Interviewer: How does an antibody grip a site where long, positively charged side chains sit among greasy ones, so that charge and shape must be matched together? That is the problem posed by the YcgL domain-containing protein CODIS_04590.

The target sequence is: MTESGLPCWIYRSPRKDEMYLYITREDDFSCVPEALLQRFGNPVRVMEITLTEQRTLAREDIRLVMANLISQGFHLQMPPKMDVDLYLGD

The starting antibody Fv is: VH: QVQLLESGAELARPGASVKLSCKASGYTFTDYWIQWVRQRPGQGLEWIGAIDVGDGYIRYSQKFKGKATLTADTSSSTASMQLSSLASEDSAVYYCARDDLGIIYWGQGTSVTVSS VL: DIQMTQSPSSLSASLGGKVTITCKANQDIHDFLAWYQHKPGKGPRLLIYYANNLESGISSRFSGSGSGRDYSFSISNLEPEDAATYYCLQGFSIELTFGGGTKLEIK

A model of the two together, with the target as the first chain:
């Protein structure tokens, strides 16, 4: 296990636009708190990606995402801010 | 405009029941949980329970099991809470709220006064 | 269950000043933290959601920050209408819990 990549599956919430859940094994939500899954709804698969520290994510710090996936087995991406900052950021 | 219109003030005697209503408008009623919360005079906010209008699932605070009964009528976009066996400690302002995945939008509140 | 500890319980501040209120959760609530203004006779008004997002129509004098278990809320350039009780609320669980509230007086 020498590659620097972390395989990742990304799911969207059917209940809240632009809320995403990242896990490290396809369709395996066992590391995700039950309270969060109850709110999130049935996850809808969006994409599969291999994370590396060189990869840029639109709304997330790649290092934080990888740290969460390693430490707790999931990462929750919250919807973006809803003000003028959206035009200045990604 | 998201709006929650709660029913008017209630006066009740100990041991009675009241039914509070919460009419929703401005959004798809079945897409969200409705939360119920109360505030007793001089106290903070207390969670009572919640109903998933779309799925029919209901959650109650342990304190309010047997006291509160939550229902929803999708044809009138109205959530309701029945409070039974009222006691003086049930005198409070009761709120309904739309729960948009942790973003809570409150109604104006209904005052319930329990007096002998 | 999830417990929220809000500080301070009351405070008094001058017009044009700044105040800061904190909430601490007993577990990670993953930014499911909101701040509300509550005035007598009205329902609580949403100010900040998901820890640091300003609600539409709310003055930028209100701000939120924090993550994990530790969250902060500030009001800058205080105005008379800011006199109210402020609450934090965790929405990570459908079973909501609230901070004890902070009563702000403008002197």
């Amino acid at each position: 296990m020498t590659e620097s990549g972390l395989p990742c599956w990304i799911y969207r919430s059917p209940r809240k636009d632009e809320m995403y859940l990242y896990i490290t094994r396809e369709d395996d939500f066992s590391c995700v708190p039950e309270a969060l899954l109850q709110r999130f709804g049935n996850p809808v698969r969006v994409m599969e990606i291999t994370l590396t520290e060189q990869r840029t994510l639109a709304r997330e710090d790649i290092r934080l995402v990888m740290a969460n996936l390693i430490s707790q087995g999931f990462h929750l991406q919250m919807p973006p801010k809803m003000d003028v900052d959206l035009y200045l950021g990604d | 405009q998201v709006q929650l219109l709660e029913s008017g003030a209630e006066l009740a005697r100990p041991g009675a029941s009241v039914k509070l209503s919460c009419k929703a408008s401005g959004y798809t009623f079945t897409d969200y949980w409705i939360q119920w919360v109360r505030q007793r005079p001089g106290q903070g906010l207390e969670w009572i329970g919640a109903i998933d209008v779309g799925d029919g699932y209901i959650r109650y605070s342990q304190k309010f099991k047997g006291k509160a009964t939550l229902t929803a009528d999708t044809s009138s976009s109205t959530a309701s809470m029945q409070l039974s066996s009222l006691a003086s400690e049930d005198s409070a302002v009761y709120y309904c709220a739309r729960d948009d995945l942790g973003i809570i939008y409150w109604g104006q509140g209904t005052s319930v006064t329990v007096s002998s | 269950d999830i417990q929220m500890t809000q500080s301070p319980s009351s405070l008094s501040a001058s017009l044009g000043g700044k105040v800061t209120i904190t909430c601490k959760a007993n577990q990670d609530i993953h930014d499911f933290l909101a701040w509300y203004q509550h005035k007598p006779g009205k329902g609580p008004r949403l100010l900040i959601y998901y820890a640091n997002n300003l609600e539409s129509g709310i003055s930028s004098r209100f701000s939120g920050s924090g993550s994990g278990r530790d969250y902060s809320f500030s009001i800058s350039n205080l105005e008379p209408e800011d006199a109210a009780t402020y609450y934090c609320l965790q929405g990570f669980s459908i079973e909501l819990t609230f901070g004890g509230g902070t009563k702000l007086e403008i002197k």

Designer: The structures and the effect of each change are computed, not measured. Numbering runs sequentially along each chain, not by an antibody scheme. I label antibody residues heavy or light; all others are the target's.

Heavy Asp52, Asp99 and Asp100 start in salt bridges with target Arg15, Arg39 and Lys16, respectively. The backbone of light residues 91 to 93 hydrogen-bonds to Arg39, while light-chain aromatics cover hydrophobic residues nearby. Each mutant is compared with the parent sequence, the best so far.

Interviewer: How does light p.Phe32Tyr + p.Phe92Tyr alter recognition?

Designer: Predicted recognition worsens sharply. In the parent, light Phe32 in CDR-L1 lies against target Met19, Leu36, Leu76 and Met78, and light Phe92 in CDR-L3 against Pro33, Ala35 and Leu36. The mutant has no reliable pose. Burying hydroxyls on these nonpolar surfaces may be costly.

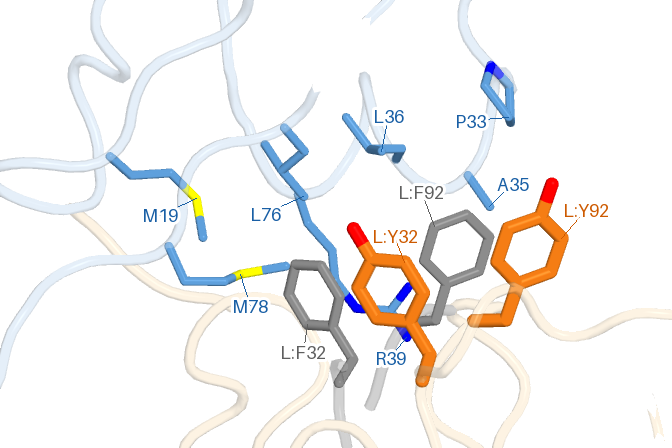
Light p.Phe32Tyr + p.Phe92Tyr near Met19, Leu36 and Met78, with old side chains gray, new ones orange and target residues blue. Throughout, dashed lines are the polar contacts of just the one model drawn; the text goes by what most predictions agree on, which may be fewer bonds.

Interviewer: Does heavy p.Leu101Ile + light p.Phe32Leu retain less affinity?

Designer: Yes, it is predicted to retain less. Heavy Ile101 in CDR-H3 keeps leucine's contacts with target Arg15, Lys16, Met19 and Arg39. Light Leu32, however, reaches only Met78, and light Phe92 loses its backbone bond to Arg39. The missing ring is the likelier cause.

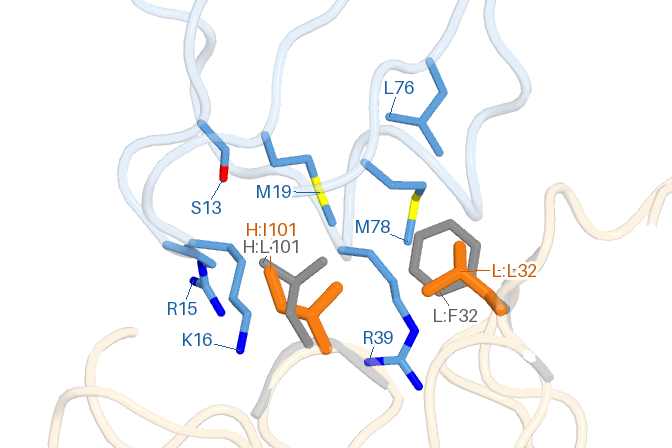
Heavy p.Leu101Ile + light p.Phe32Leu near target Lys16, Met19 and Met78.

Interviewer: Does heavy p.Asp31Ile + light p.Phe92Thr hurt or help?

Designer: It hurts predicted binding badly, leaving no trustworthy pose. Heavy Asp31 in CDR-H1 only grazes target Arg15 in the parent, so I suspect threonine, which is small and polar for the patch around Leu36.

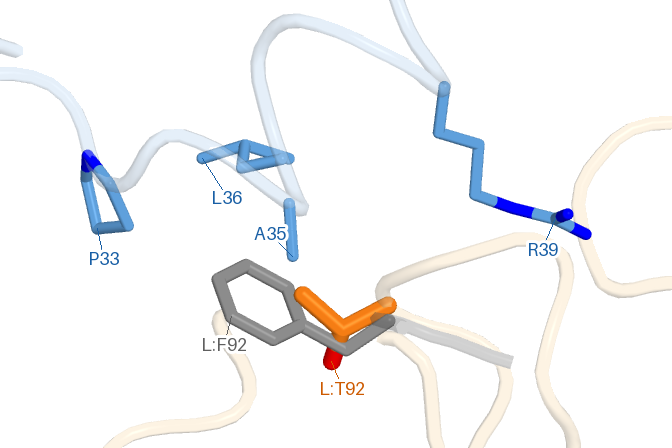
Light p.Phe92Thr near target Pro33, Ala35, Leu36 and Arg39.

Interviewer: Is heavy p.Asp99Tyr + p.Asp100Gln deleterious?

Designer: Yes, severely so in the prediction, and the placement becomes uncertain. Neither neutral replacement can supply the CDR-H3 salt bridges to target Arg39 and Lys16.

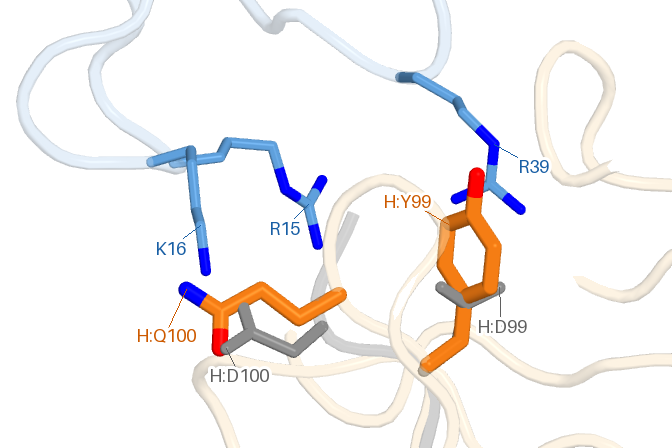
Heavy p.Asp99Tyr + p.Asp100Gln laid onto the parent's pose, with target Arg15, Lys16 and Arg39.

Interviewer: Does binding survive heavy p.Asp99Glu + light p.Leu96Lys intact?

Designer: No, it is predicted to weaken. The antibody docks differently, and heavy Glu99 merely brushes target Ala35 instead of pairing with Arg39. Light Lys96 in CDR-L3 loses leucine's faint contact with Arg39. Either the longer acid or a positive charge near the arginine could be responsible.

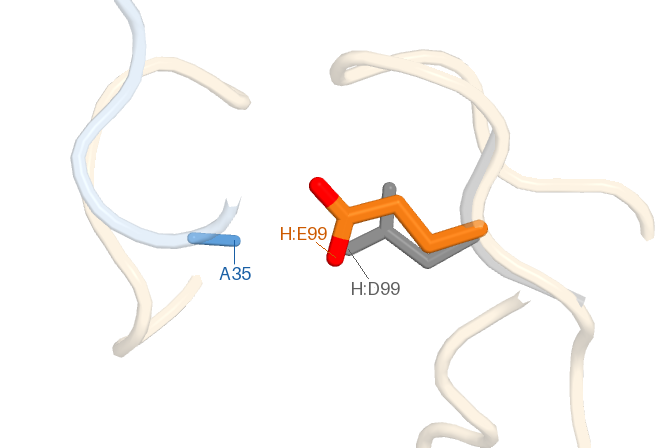
Heavy p.Asp99Glu near target Ala35, with the parent laid onto the new pose.

Interviewer: What happens to affinity with heavy p.Gly102Ala + light p.Phe32Ala?

Designer: Predicted affinity falls steeply. Light Ala32 hardly reaches target Met78, and heavy Ala102 loses glycine's slight touch on Arg39. The pose shifts, taking light His30 from Phe74 to Gln72 and His75, and light Phe92 off Pro33 and Ala35. This again suggests that light position 32 needs its ring.

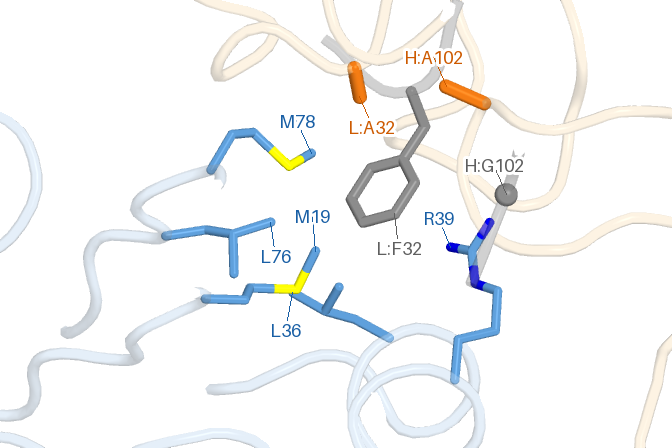
Heavy p.Gly102Ala + light p.Phe32Ala near target Met19, Arg39 and Met78.

Interviewer: How does heavy p.Leu101Val + light p.Phe92Leu affect recognition?

Designer: Predicted recognition improves, and this mutant becomes the parent sequence. Heavy Val101 keeps the same partners. Light Leu92 gives up target Pro33 but keeps Ala35, Leu36 and the backbone bond to Arg39, while light His30 replaces light Phe32 against Leu36. Smaller hydrophobic side chains may fit more comfortably, though neither change can be credited alone.

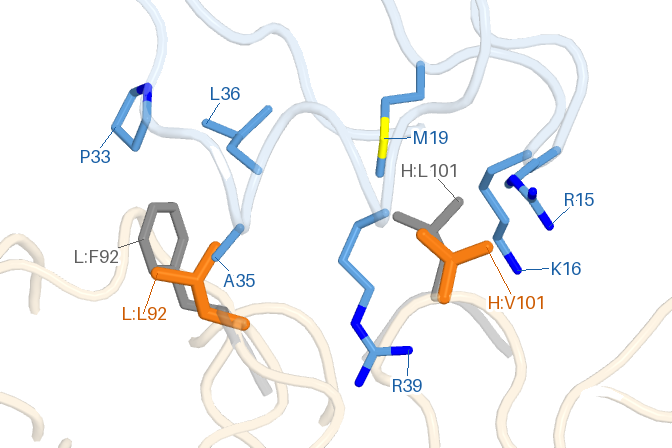
Heavy p.Leu101Val + light p.Phe92Leu near target Lys16, Ala35, Leu36 and Arg39.

Interviewer: Does heavy p.Asp99Ser + light p.Gly91Leu hold less affinity?

Designer: Yes, far less is predicted, with no dependable pose. Both positions engage target Arg39 in the parent. Serine removes the charge, and leucine may crowd the backbone bond made by light Gly91.

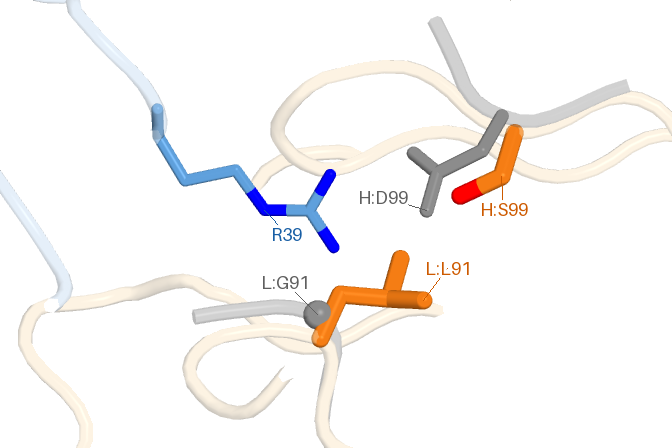
Heavy p.Asp99Ser + light p.Gly91Leu laid onto the parent's pose, with target Arg39.

Interviewer: Does heavy p.Val101Gly + light p.Leu92Tyr help or hurt?

Designer: It hurts greatly in the prediction, and no clear arrangement emerges. Glycine removes the side chain nestled among target Arg15, Lys16, Met19 and Arg39, while tyrosine again brings bulk and a hydroxyl to the Leu36 patch.

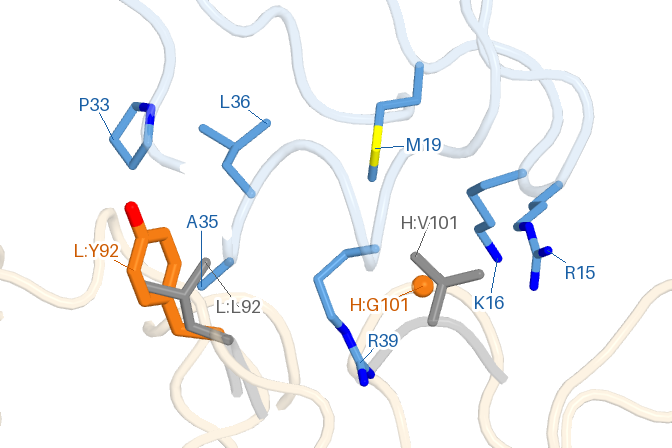
Heavy p.Val101Gly + light p.Leu92Tyr near target Met19, Leu36 and Arg39.

Interviewer: Is heavy p.Gly102Glu + light p.Tyr50Ile deleterious?

Designer: Yes, predicted binding is much weaker and the pose unresolved. The parent's light Tyr50, in CDR-L2, spans target Lys16, Met19, Met78 and Pro79, a breadth isoleucine probably cannot match. Glutamate may also fit poorly in glycine's place.

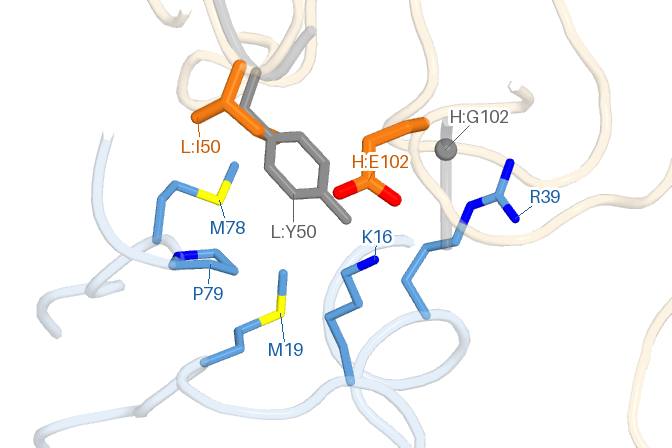
Heavy p.Gly102Glu + light p.Tyr50Ile laid onto the parent's pose, with target Lys16, Arg39 and Met78.

Interviewer: Does binding come through light p.Tyr50Arg + p.Leu92Thr intact?

Designer: No, it is predicted to weaken drastically. In a different pose, light Arg50 has no lasting contact and light Thr92 only skims target Pro14. Both hydrophobic contact patches are lost, and Lys16 may repel the arginine.

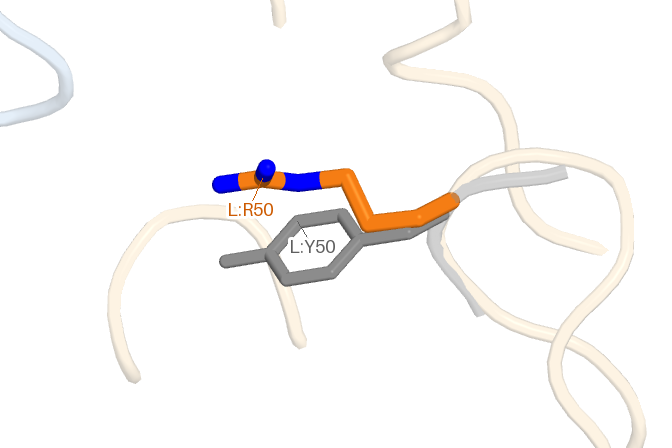
Light p.Tyr50Arg, with the parent laid onto the new pose and no target residue close enough to draw.

Interviewer: Describe the affinity after heavy p.Gly102Asp + light p.Leu92Phe.

Designer: Predicted affinity drops a long way. Heavy Asp102 gains a salt bridge to target Lys16 and contact with Met78. The restored light Phe92 touches Pro33 and Leu36, but Ala35 and the backbone bond to Arg39 are lost. An added salt bridge does not guarantee a better interface, perhaps because partly burying a charge has its own cost.

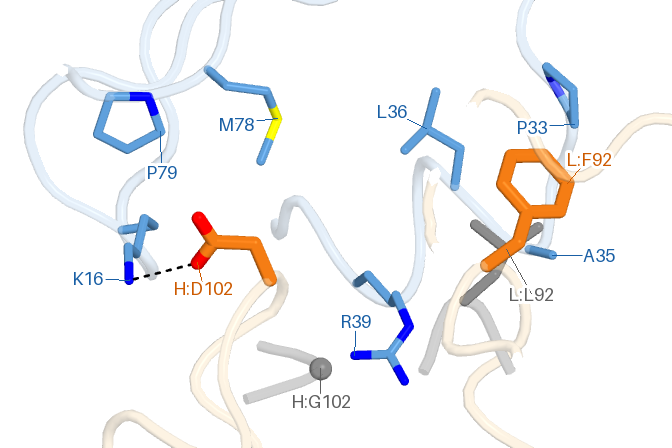
Heavy p.Gly102Asp + light p.Leu92Phe near target Lys16, Leu36, Arg39 and Met78.

Interviewer: What does heavy p.Ile34Met + p.Ile104Leu do to recognition?

Designer: Predicted recognition improves, making this the new parent sequence. Neither position, in CDR-H1 and CDR-H3 respectively, touches the target steadily before or after. Contacts do not explain the gain; better internal support for the loops is only a guess.

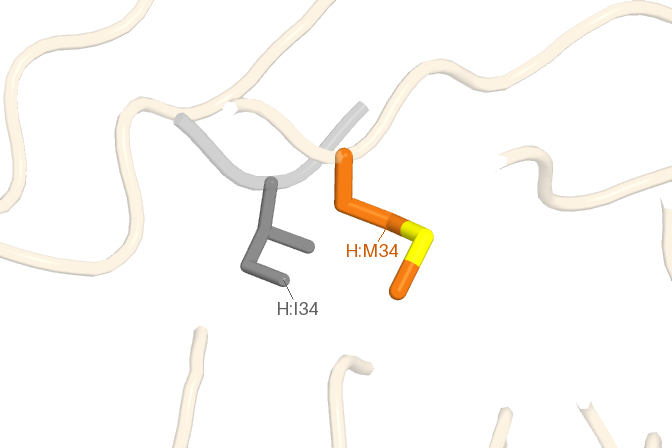
Heavy p.Ile34Met, with no target residue near enough to draw.

Interviewer: Does heavy p.Asp99Ser + light p.Asp31Thr retain less affinity?

Designer: Yes, much less is expected, and the docking is uncertain. The parent's light Asp31 rests on target Met78, but the recurring feature is removal of the acid facing Arg39, which makes that my main suspect.

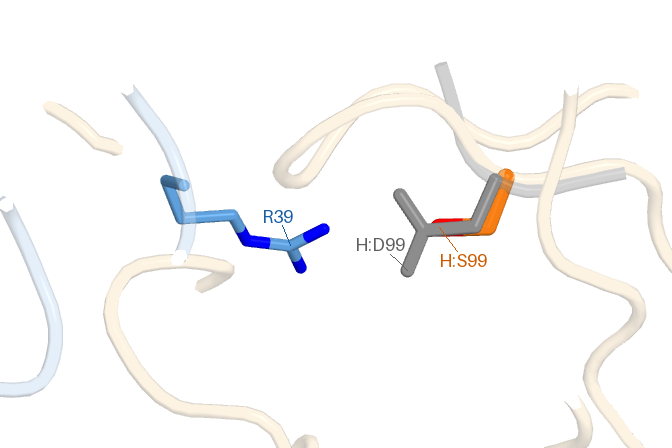
Heavy p.Asp99Ser laid onto the parent's pose, with target Arg39.

Interviewer: Does light p.Tyr50Asn + p.Gly91Asn hurt or help?

Designer: It hurts predicted binding severely. Light Asn91 keeps the backbone bond to target Arg39, but light Asn50 holds none of tyrosine's contacts. The pose shifts, and although light Glu55 pairs with Lys81, heavy Val101 leaves Arg15, light His30 leaves Leu36 and light Asp31 leaves Met78. Asparagine is probably too small and polar to replace the ring.

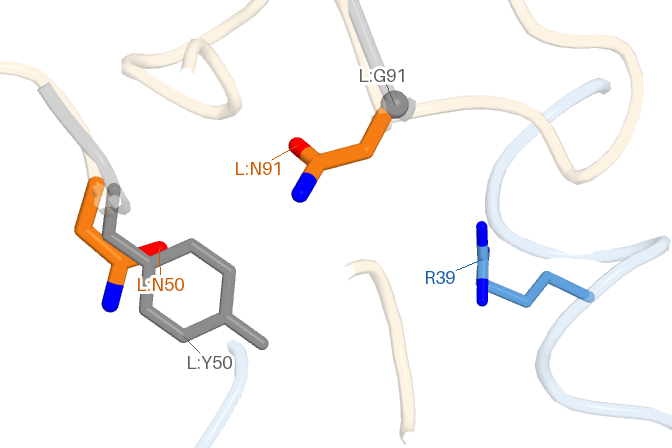
Light p.Tyr50Asn + p.Gly91Asn with target Arg39, the parent laid onto the new pose.

Interviewer: Is heavy p.Ile103Lys + light p.Tyr50Trp deleterious?

Designer: Yes, strongly so in the prediction. Light Trp50 keeps target Lys16, Met78 and Pro79 but misses Met19. Heavy Lys103 loses isoleucine's light touch on Lys16, and other contacts rearrange. The larger ring may fit badly, or the two lysines may repel each other.

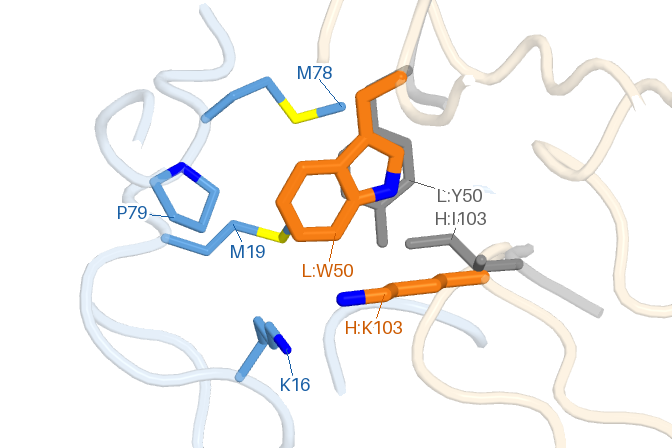
Heavy p.Ile103Lys + light p.Tyr50Trp near target Lys16, Met19, Met78 and Pro79.

Interviewer: Does binding survive heavy p.Asp99Leu + p.Val101Ala?

Designer: No, predicted binding weakens greatly, with no credible pose. Leucine cannot pair with the charge of target Arg39, and alanine offers less surface than valine to Arg15, Lys16 and Arg39.

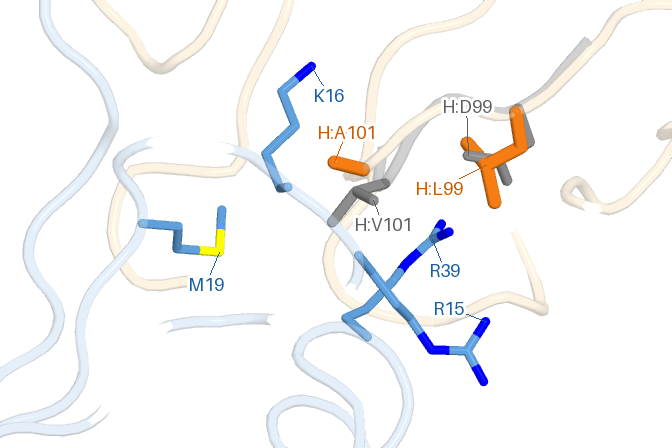
Heavy p.Asp99Leu + p.Val101Ala laid onto the parent's pose, with target Arg15, Lys16 and Arg39.

Interviewer: Describe the affinity with heavy p.Val101Gly + light p.Asp31Ile.

Designer: Predicted affinity falls. Light Ile31 still meets target Met78, but heavy Gly101 keeps only a marginal contact with Arg39. Among other rearrangements, light Tyr50 loses Met19 and light Leu92 loses Ala35. Valine probably fills useful space, although a pose persists without it.

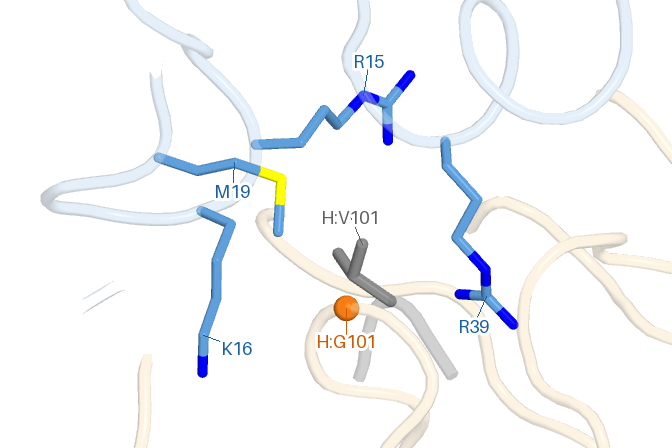
Heavy p.Val101Gly near target Arg15, Lys16, Met19 and Arg39.

Interviewer: Which design is best overall?

Designer: The one carrying heavy p.Ile34Met + p.Leu101Val + p.Ile104Leu + light p.Phe92Leu. It is predicted to bind far better than the start, with a confidently modelled interface.

Its sequence is: VH: QVQLLESGAELARPGASVKLSCKASGYTFTDYWMQWVRQRPGQGLEWIGAIDVGDGYIRYSQKFKGKATLTADTSSSTASMQLSSLASEDSAVYYCARDDVGILYWGQGTSVTVSS VL: DIQMTQSPSSLSASLGGKVTITCKANQDIHDFLAWYQHKPGKGPRLLIYYANNLESGISSRFSGSGSGRDYSFSISNLEPEDAATYYCLQGLSIELTFGGGTKLEIK

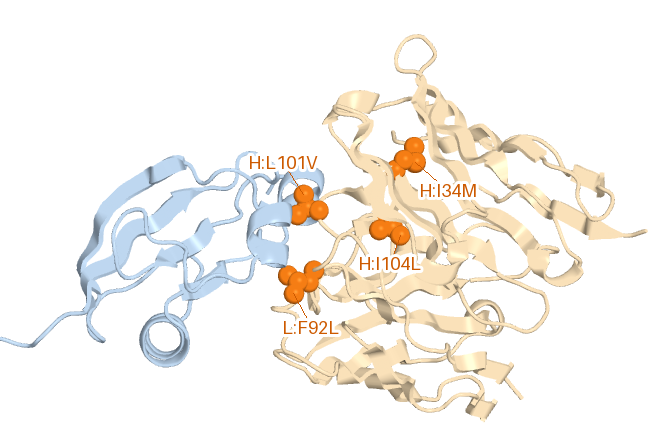
The final complex, with the target pale blue, the antibody pale orange and side chains differing from the start as orange spheres.

Interviewer: What does this target want from a binder?

Designer: The predictions favor holding target Arg39 from both chains, with aspartate at heavy 99 and the backbone of light 91 to 93. They favor heavy Asp100 for Lys16, and a compact hydrophobic residue such as valine at heavy 101, against the stems of the basic side chains. The nonpolar surface suits light Phe32 over Met19, Leu76 and Met78, light Tyr50 over Met78 and Pro79, and light Leu92 against Ala35 and Leu36.

The changes all come in pairs, so single-position preferences remain inferences. On that footing, the predictions argue against removing the CDR-H3 acids, replacing light Phe32 or Tyr50, enlarging light Gly91 or heavy Gly102, putting a polar residue at light 92, or adding positive charge near target Lys16 and Arg39.